# A minibinder against Methylomarinovum tRNA 2-thiouridine synthesizing protein C

The starting design is an 85-residue minibinder that lays its first strand alongside a strand of the target, tRNA 2-thiouridine synthesizing protein C. All structures and binding effects described here are computed with a model rather than measured.

Target sequence: MRFLFVFRHPPYADSRGGEALDLLLTLAAFDQTVEVLLLDDGVWHLAPGQQPARIGQRRLPDLWQGLGLYGIEKIWVGRESLQRCGLTPERLILPVGLVAEAALPQWWGGYDRIVGD

Starting design: SERERRAEEARKAYQELLEKNGGDPDKALEAMQKRYPNAAALEWVSPKYDPKTGILKVTSTFFLQFKGEPEIPLHEEDREYQLPN

Folding the sequences together gives this model.
Amino acid sequence: MRFLFVFRHPPYADSRGGEALDLLLTLAAFDQTVEVLLLDDGVWHLAPGQQPARIGQRRLPDLWQGLGLYGIEKIWVGRESLQRCGLTPERLILPVGLVAEAALPQWWGGYDRIVGD
Amino acid sequence: SERERRAEEARKAYQELLEKNGGDPDKALEAMQKRYPNAAALEWVSPKYDPKTGILKVTSTFFLQFKGEPEIPLHEEDREYQLPN
């Protein structure tokens, strides 16, 4: 099965970002195709200069940067979401693909399951 | 094959739109999305930083993807930025 995990909420506001990462890693370990899409405030997961230890949180950026070890190589970001947050793709903590948000209905129809955070 | 013809047509369309938009690959990609509303115009961004020189090299590759089909490569662009300090 091909899964798309969609993150719309910022890291560290609650446990949902960490829980969604745990689930997608589990699915990738069970020979499923897993890709990621960051939208809205979800784009902050990839922002440079995160300091989770200062707020007593898990080191989510390390988990993101390690996704390739699980065969997760395609991380997508909504182009307009990135722009609204004042982030540029070349400054993120890992390489990404950009998708125009107007194209999402056609684009994500290629996945078997879409899972939200 | 039909897929090869579609891919060639898409690449030609991108080059025409690139020329119409003054060589701006992002505007050409936006125009591709309008021209192909049943596909997704995509960009991969691969940054690479050299701390010895302070230069950030960014490779962007541009694709068109129809639902359930492989990506069609359209264009590749290399950019360089001198970062402070």

Residues are the binder's unless identified as the target's. Glu43 and Val45 pair through backbone hydrogen bonds with target Leu98 and Val96. Leu42 and Trp44 cover a largely hydrophobic patch around target Trp76, and Ala40 rests on target Trp107. Pro47, Leu56 and Val58 gather around target Glu90, while Glu43 and Glu71 form salt bridges with target Arg79 and Lys74, respectively.

Each step is made on, and compared with, the baseline: the best design up to that point.

## Step 1: Val45Ala/Lys67Glu

Should Val45Ala/Lys67Glu be adopted, the target is predicted to be held far more weakly. Val45 packs against target Pro89 and Leu98, and Lys67, in a loop, against target Gly109. The variant has no reliable pose. Alanine offers less hydrophobic surface and favors strands less than valine does, but the charge reversal at 67 may also contribute. The baseline stays.

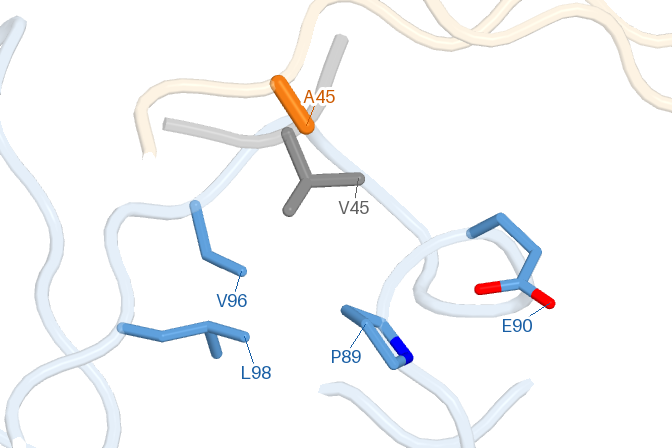
Val45Ala laid onto the earlier pose near target Pro89, Glu90, Val96 and Leu98, with the old side chain gray, the new one orange and target residues blue. The close-ups each come from a single predicted structure, whose polar contacts are dashed; the text goes by what most predictions agree on, which may be fewer bonds.

## Step 2: Trp44Leu

In silico, the Trp44Leu variant's affinity declines steeply relative to the baseline. Trp44 spans target Lys74, Trp76, Val96 and Gly97, and with leucine the model cannot place the binder confidently. A branched aliphatic side chain is presumably a poor stand-in for the flat indole here. Trp44 is retained.

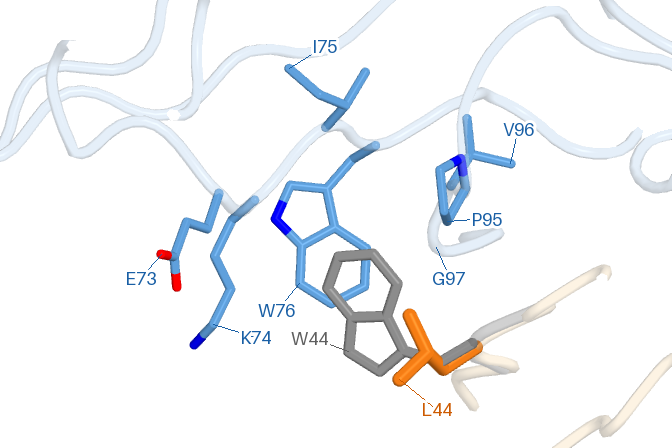
Trp44Leu with target Lys74, Trp76, Val96 and Gly97.

## Step 3: Trp44Pro/Pro84Val

The Trp44Pro/Pro84Val pair greatly reduces predicted affinity for the target. No dependable pose emerges. Proline removes the indole and puts a residue with no backbone NH into the pairing strand. That is the likelier cause, since Pro84 has no steady target contact, though the two are not separated. Neither is kept.

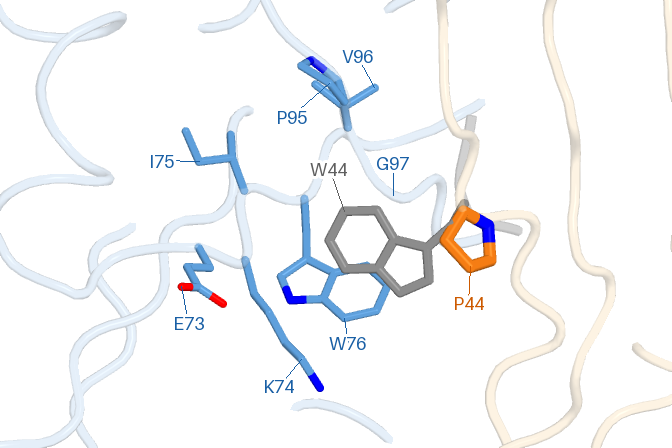
Trp44Pro laid onto the earlier pose beside target Lys74, Trp76, Val96 and Gly97.

## Step 4: Ala39Gly

With Ala39Gly, the target is expected to be held about equally tightly. Ala39, in a loop, only grazes target Ala103, and glycine grazes target Ala103 and Gln106. The methyl group appears to add little, and the baseline is unchanged.

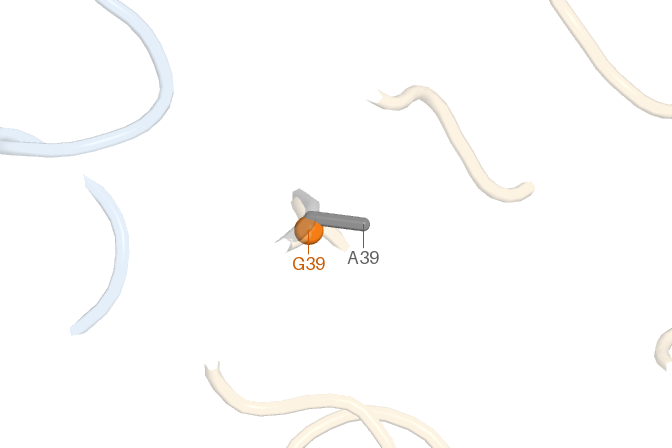
Ala39Gly, with no target residue close enough to be drawn.

## Step 5: Leu42Thr/Gln65Met

The Leu42Thr/Gln65Met variant's computed affinity falls below the baseline's. Leu42 lies against target Trp76, Val99 and Trp107, and Gln65 brushes that same Trp107. The variant's pose is uncertain. Threonine's branch next to the backbone may fit poorly, or the glutamine amide may be missed. Both are dropped.

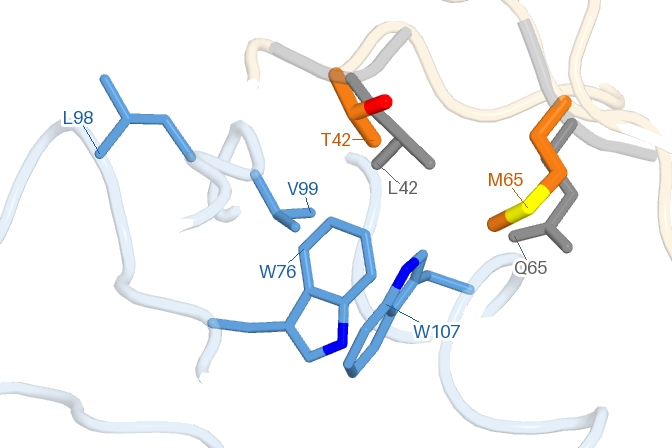
Leu42Thr/Gln65Met with target Trp76, Leu98, Val99 and Trp107.

## Step 6: Glu43Lys/Lys67Pro

The Glu43Lys/Lys67Pro pair enhances predicted affinity for the target. Lys43 keeps the backbone bond and packing with target Leu98 but gives up the salt bridge to target Arg79. Pro67 trades the contact with target Gly109 for a light touch on target Gln106, and Val45 stops packing on target Leu98. These contacts do not explain the gain, although proline may stiffen its loop usefully. The pair becomes the baseline.

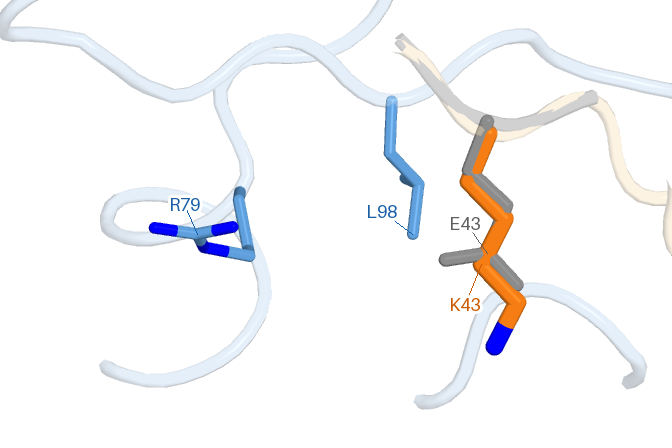
Glu43Lys with target Arg79 and Leu98.

## Step 7: Pro47Gly

Should Pro47Gly be adopted, the modelled hold on the target weakens. Pro47 packs against target Glu90 and Pro95, whereas glycine scarcely reaches the glutamate. Ser46 picks up the contact with target Pro95, but this apparently does not make up for the ring's surface and rigidity. Pro47 stays.

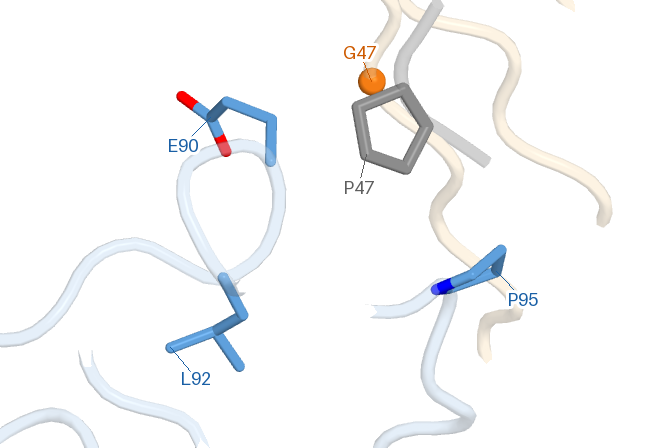
Pro47Gly with target Glu90, Leu92 and Pro95.

## Step 8: Lys43Leu/Leu56Tyr

In silico, affinity drops sharply for Lys43Leu/Leu56Tyr. Leu43 preserves the backbone bond and packing with target Leu98, while Tyr56 only skims target Glu90, against which Leu56 packs. So small a contact change hardly accounts for the loss. The bulky tyrosine may disturb the binder's own sheet, or position 43 may prefer a polar residue. The baseline stands.

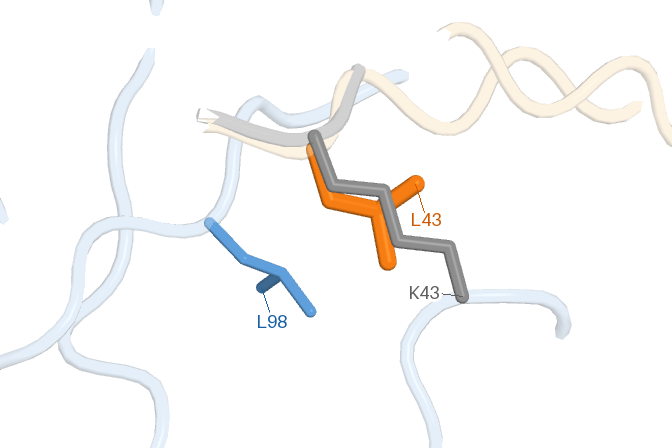
Lys43Leu beside target Leu98.

## Step 9: Lys43Glu/Trp44Met

The Lys43Glu/Trp44Met pair reduces predicted affinity. Glu43 restores the salt bridge with target Arg79, Val45 regains target Leu98, and Gln65 hydrogen-bonds to target Trp107. Met44 keeps target Trp76, Val96 and Gly97 but loses target Lys74, Ile75 and Pro95, all of which Trp44 reaches in this baseline. The narrower coverage may outweigh the gains, and the pair is set aside.

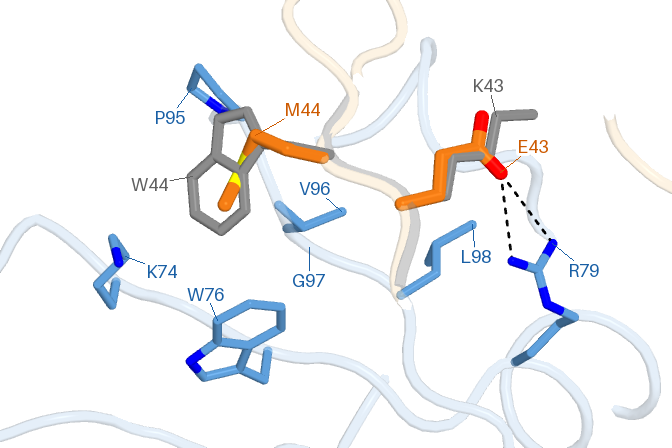
Lys43Glu/Trp44Met with target Lys74, Trp76, Arg79, Val96, Gly97 and Leu98.

## Step 10: Trp44Gln/Thr61Ile

With Trp44Gln/Thr61Ile, the target is predicted to be held more weakly. Gln44 replaces the indole's broad packing with hydrogen bonds to the backbone of target Val96 and Gly97. Position 61 has no steady target contact in either form, but could act through the binder's fold, so the loss cannot be assigned to glutamine alone. Neither is carried forward.

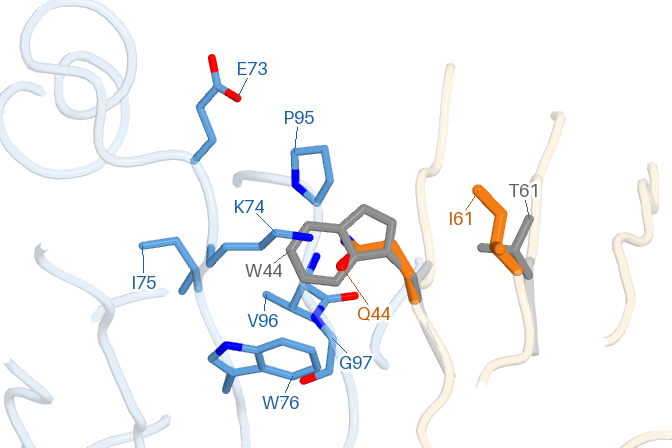
Trp44Gln/Thr61Ile with target Lys74, Trp76, Val96 and Gly97.

## Step 11: Glu30Ala/Pro47Ile

The Glu30Ala/Pro47Ile variant's modelled affinity declines far below the baseline's. Glu30, in the second helix, makes only marginal contact with target Arg79, while Pro47 sits against target Glu90 and Pro95. The variant lacks a trustworthy pose. Together with the glycine result, this suggests that proline's shape matters, although Glu30Ala may share responsibility. Both are discarded.

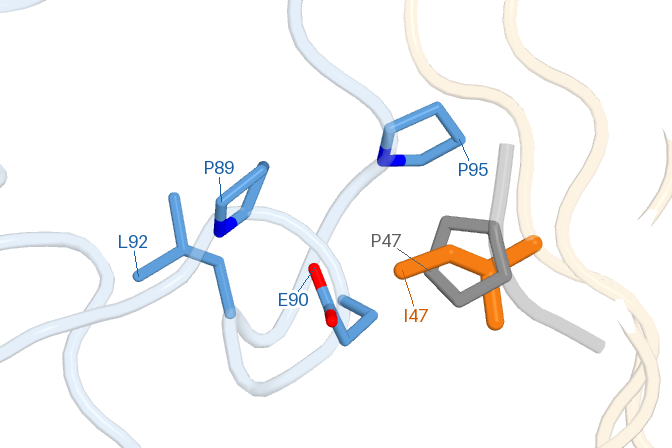
Pro47Ile with target Pro89, Glu90, Leu92 and Pro95.

## Step 12: Val45His/Ser46Ala

The Val45His/Ser46Ala pair strongly reduces computed affinity. In the baseline, Val45 packs against target Pro89 and Glu90 and pairs with target Val96, while Ser46 just brushes target Pro95. The model finds no convincing placement for the variant. A larger, polar histidine plausibly misfits the valine's site, though it is not tested alone. The baseline stays.

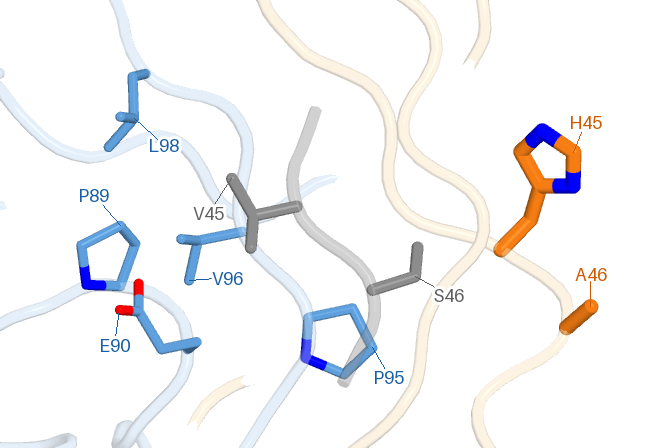
Val45His/Ser46Ala laid onto the earlier pose near target Pro89, Glu90, Pro95 and Val96.

## Step 13: Pro25Ala

Should Pro25Ala be adopted, the predicted hold on the target is about the same. This position in the second helix makes no steady target contact with either side chain. The substitution is not kept at this step.

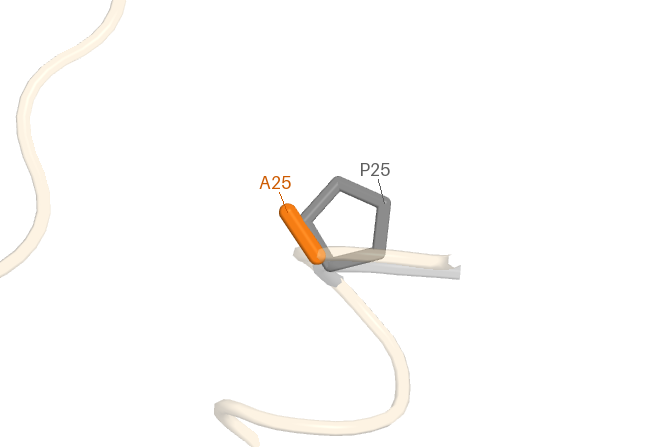
Pro25Ala, with no target residue near enough to be shown.

## Step 14: Lys43Glu/Trp44Gln

In silico, the Lys43Glu/Trp44Gln variant's affinity is on par with the baseline's. Gln44 hydrogen-bonds to the backbone of target Val96, Glu43 bridges to target Arg79, and Val45 again packs on target Leu98. Only position 44 differs from step 9, so with Glu43 present glutamine fares better than methionine. Polar bonds can apparently offset the lost indole packing in this setting. The baseline is unchanged.

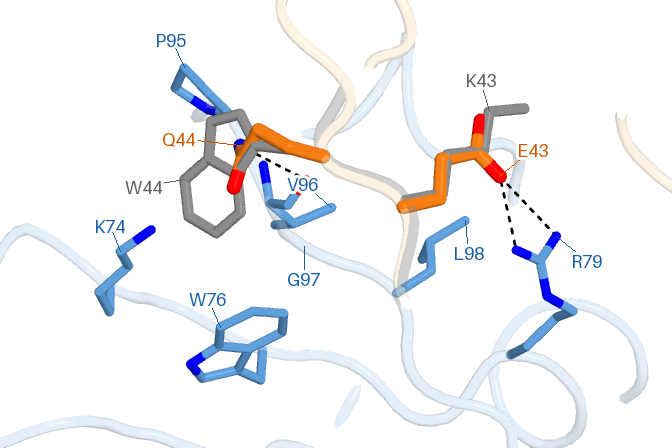
Lys43Glu/Trp44Gln with target Trp76, Arg79, Val96, Gly97 and Leu98.

## Step 15: Val45Tyr/Pro47Trp

The Val45Tyr/Pro47Trp pair cuts predicted affinity severely. Two compact residues that fit against target Pro89, Glu90 and Pro95 give way to large aromatics, and no reliable pose remains. Crowding could keep the strands from pairing. Neither substitution is adopted.

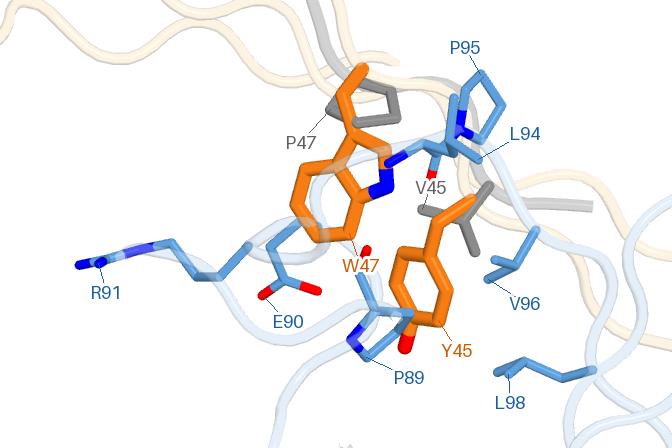
Val45Tyr/Pro47Trp laid onto the earlier pose near target Pro89, Glu90, Pro95 and Val96.

## Step 16: Gln33Arg/Val58Thr

With Gln33Arg/Val58Thr, the target is expected to be held much more weakly. The binder shifts to a different pose. Gln33 grazes target Ala103, whereas Arg33 grazes target Tyr111 and Asp112, and Thr58 loses the valine's packing on target Glu90. Either the added charge or the new hydroxyl could drive the shift. The baseline stands.

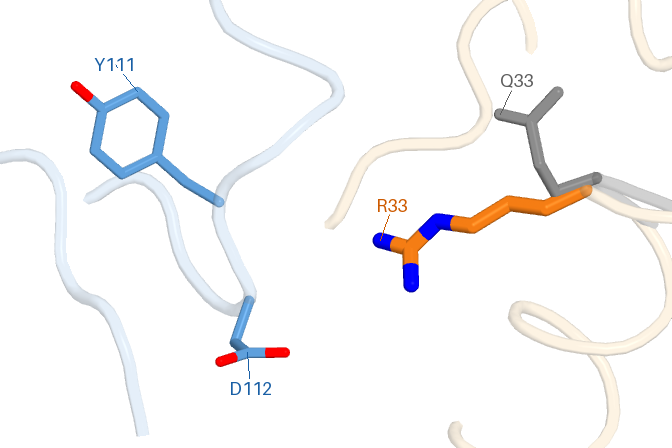
Gln33Arg near target Tyr111 and Asp112, with the old binder laid onto the new pose.

## Step 17: Leu42Ile/Lys43Tyr

The Leu42Ile/Lys43Tyr variant's computed affinity lies far below the baseline's. Leu42 contacts target Trp76, Val99 and Trp107, and Lys43 pairs with target Leu98, but the variant cannot be placed with confidence. Isoleucine, like threonine, branches next to the backbone and may fit badly. Tyrosine could equally obstruct the pairing. Both are dropped.

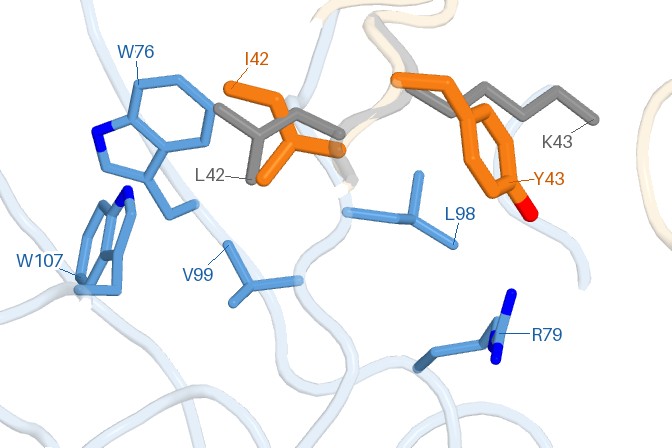
Leu42Ile/Lys43Tyr with target Trp76, Arg79, Leu98, Val99 and Trp107.

## Step 18: Leu83Glu

The Leu83Glu substitution enhances predicted affinity for the target. Leu83, in the C-terminal loop, hardly meets target Arg91, while glutamate forms a salt bridge with it. Giving this helical arginine a complementary charge probably explains the gain. Glu83 joins the baseline.

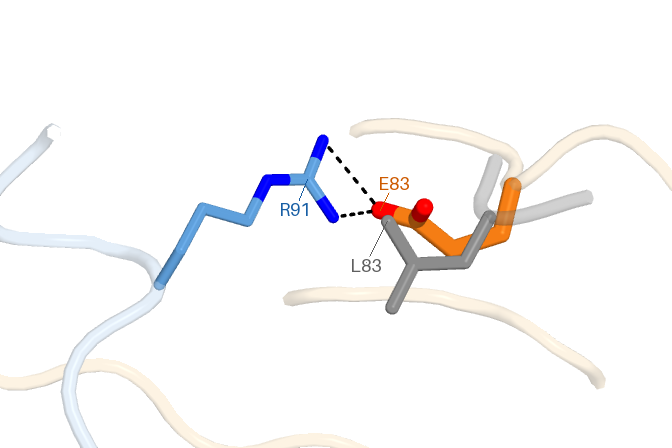
Leu83Glu with target Arg91.

## Step 19: Pro25Ala/Leu42Gly

Should Pro25Ala/Leu42Gly be adopted, the target is predicted to be held more tightly. Gly42 gives up the packing on target Trp76, Val99 and Trp107 and only brushes target Leu98. Trp44 and Pro47 also lose target Pro95, but Pro67 now packs against target Gln106 and Trp107. Ala25 still has no steady contact and is neutral alone in step 13, which points to Gly42, although it is not tested separately. Removing the side chain may let the binder settle closer to the target helix bearing Trp107. Both are kept.

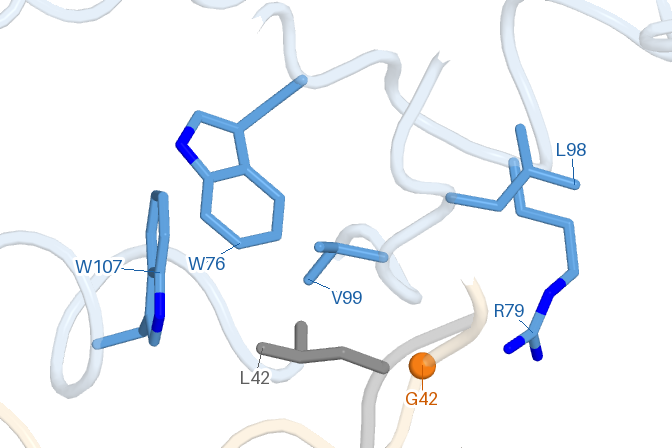
Leu42Gly with target Trp76, Arg79, Leu98, Val99 and Trp107.

## The final design

The best design overall carries Pro25Ala/Leu42Gly/Glu43Lys/Lys67Pro/Leu83Glu. Its predicted binding is far stronger than the starting design's, and its interface is modelled with confidence.

Final design: SERERRAEEARKAYQELLEKNGGDADKALEAMQKRYPNAAAGKWVSPKYDPKTGILKVTSTFFLQFPGEPEIPLHEEDREYQEPN

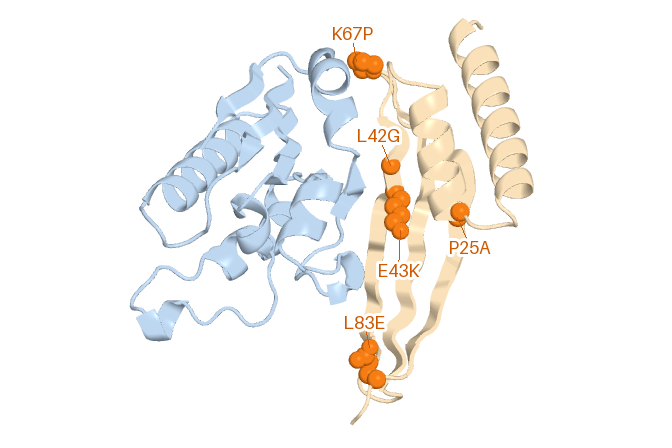
The whole final complex, with the target pale blue, the binder pale orange and side chains that differ from the start as orange spheres.

## What this target wants

The predictions favor a binder strand that pairs with target Val96 and Leu98 through the backbone of positions 45 and 43. They favor tryptophan at 44, spread over target Lys74, Ile75, Trp76, Val96 and Gly97, with glutamine keeping pace only alongside Glu43. Compact Val45 and Pro47 suit the surface around target Pro89 and Glu90, supported by Val58. Position 43 accommodates lysine or glutamate, and its salt bridge appears optional.

Position 42 does best as glycine in the combinations tried. In that arrangement Phe63 packs on target Trp76, while Asn38, Ala40, Gln65 and Pro67 engage the helix bearing target Gln106 and Trp107, with the two amides supplying hydrogen bonds. At the edges, the predictions favor acidic partners for the target's basic residues: Glu71 for target Lys74 and Glu83 for target Arg91.

They disfavor leucine at 44 and glycine at 47. On the weaker evidence of paired substitutions, they also argue against proline or methionine at 44, shrinking Val45, bulky residues at 45, 47 or 56, leucine or tyrosine at 43, and threonine or isoleucine at 42.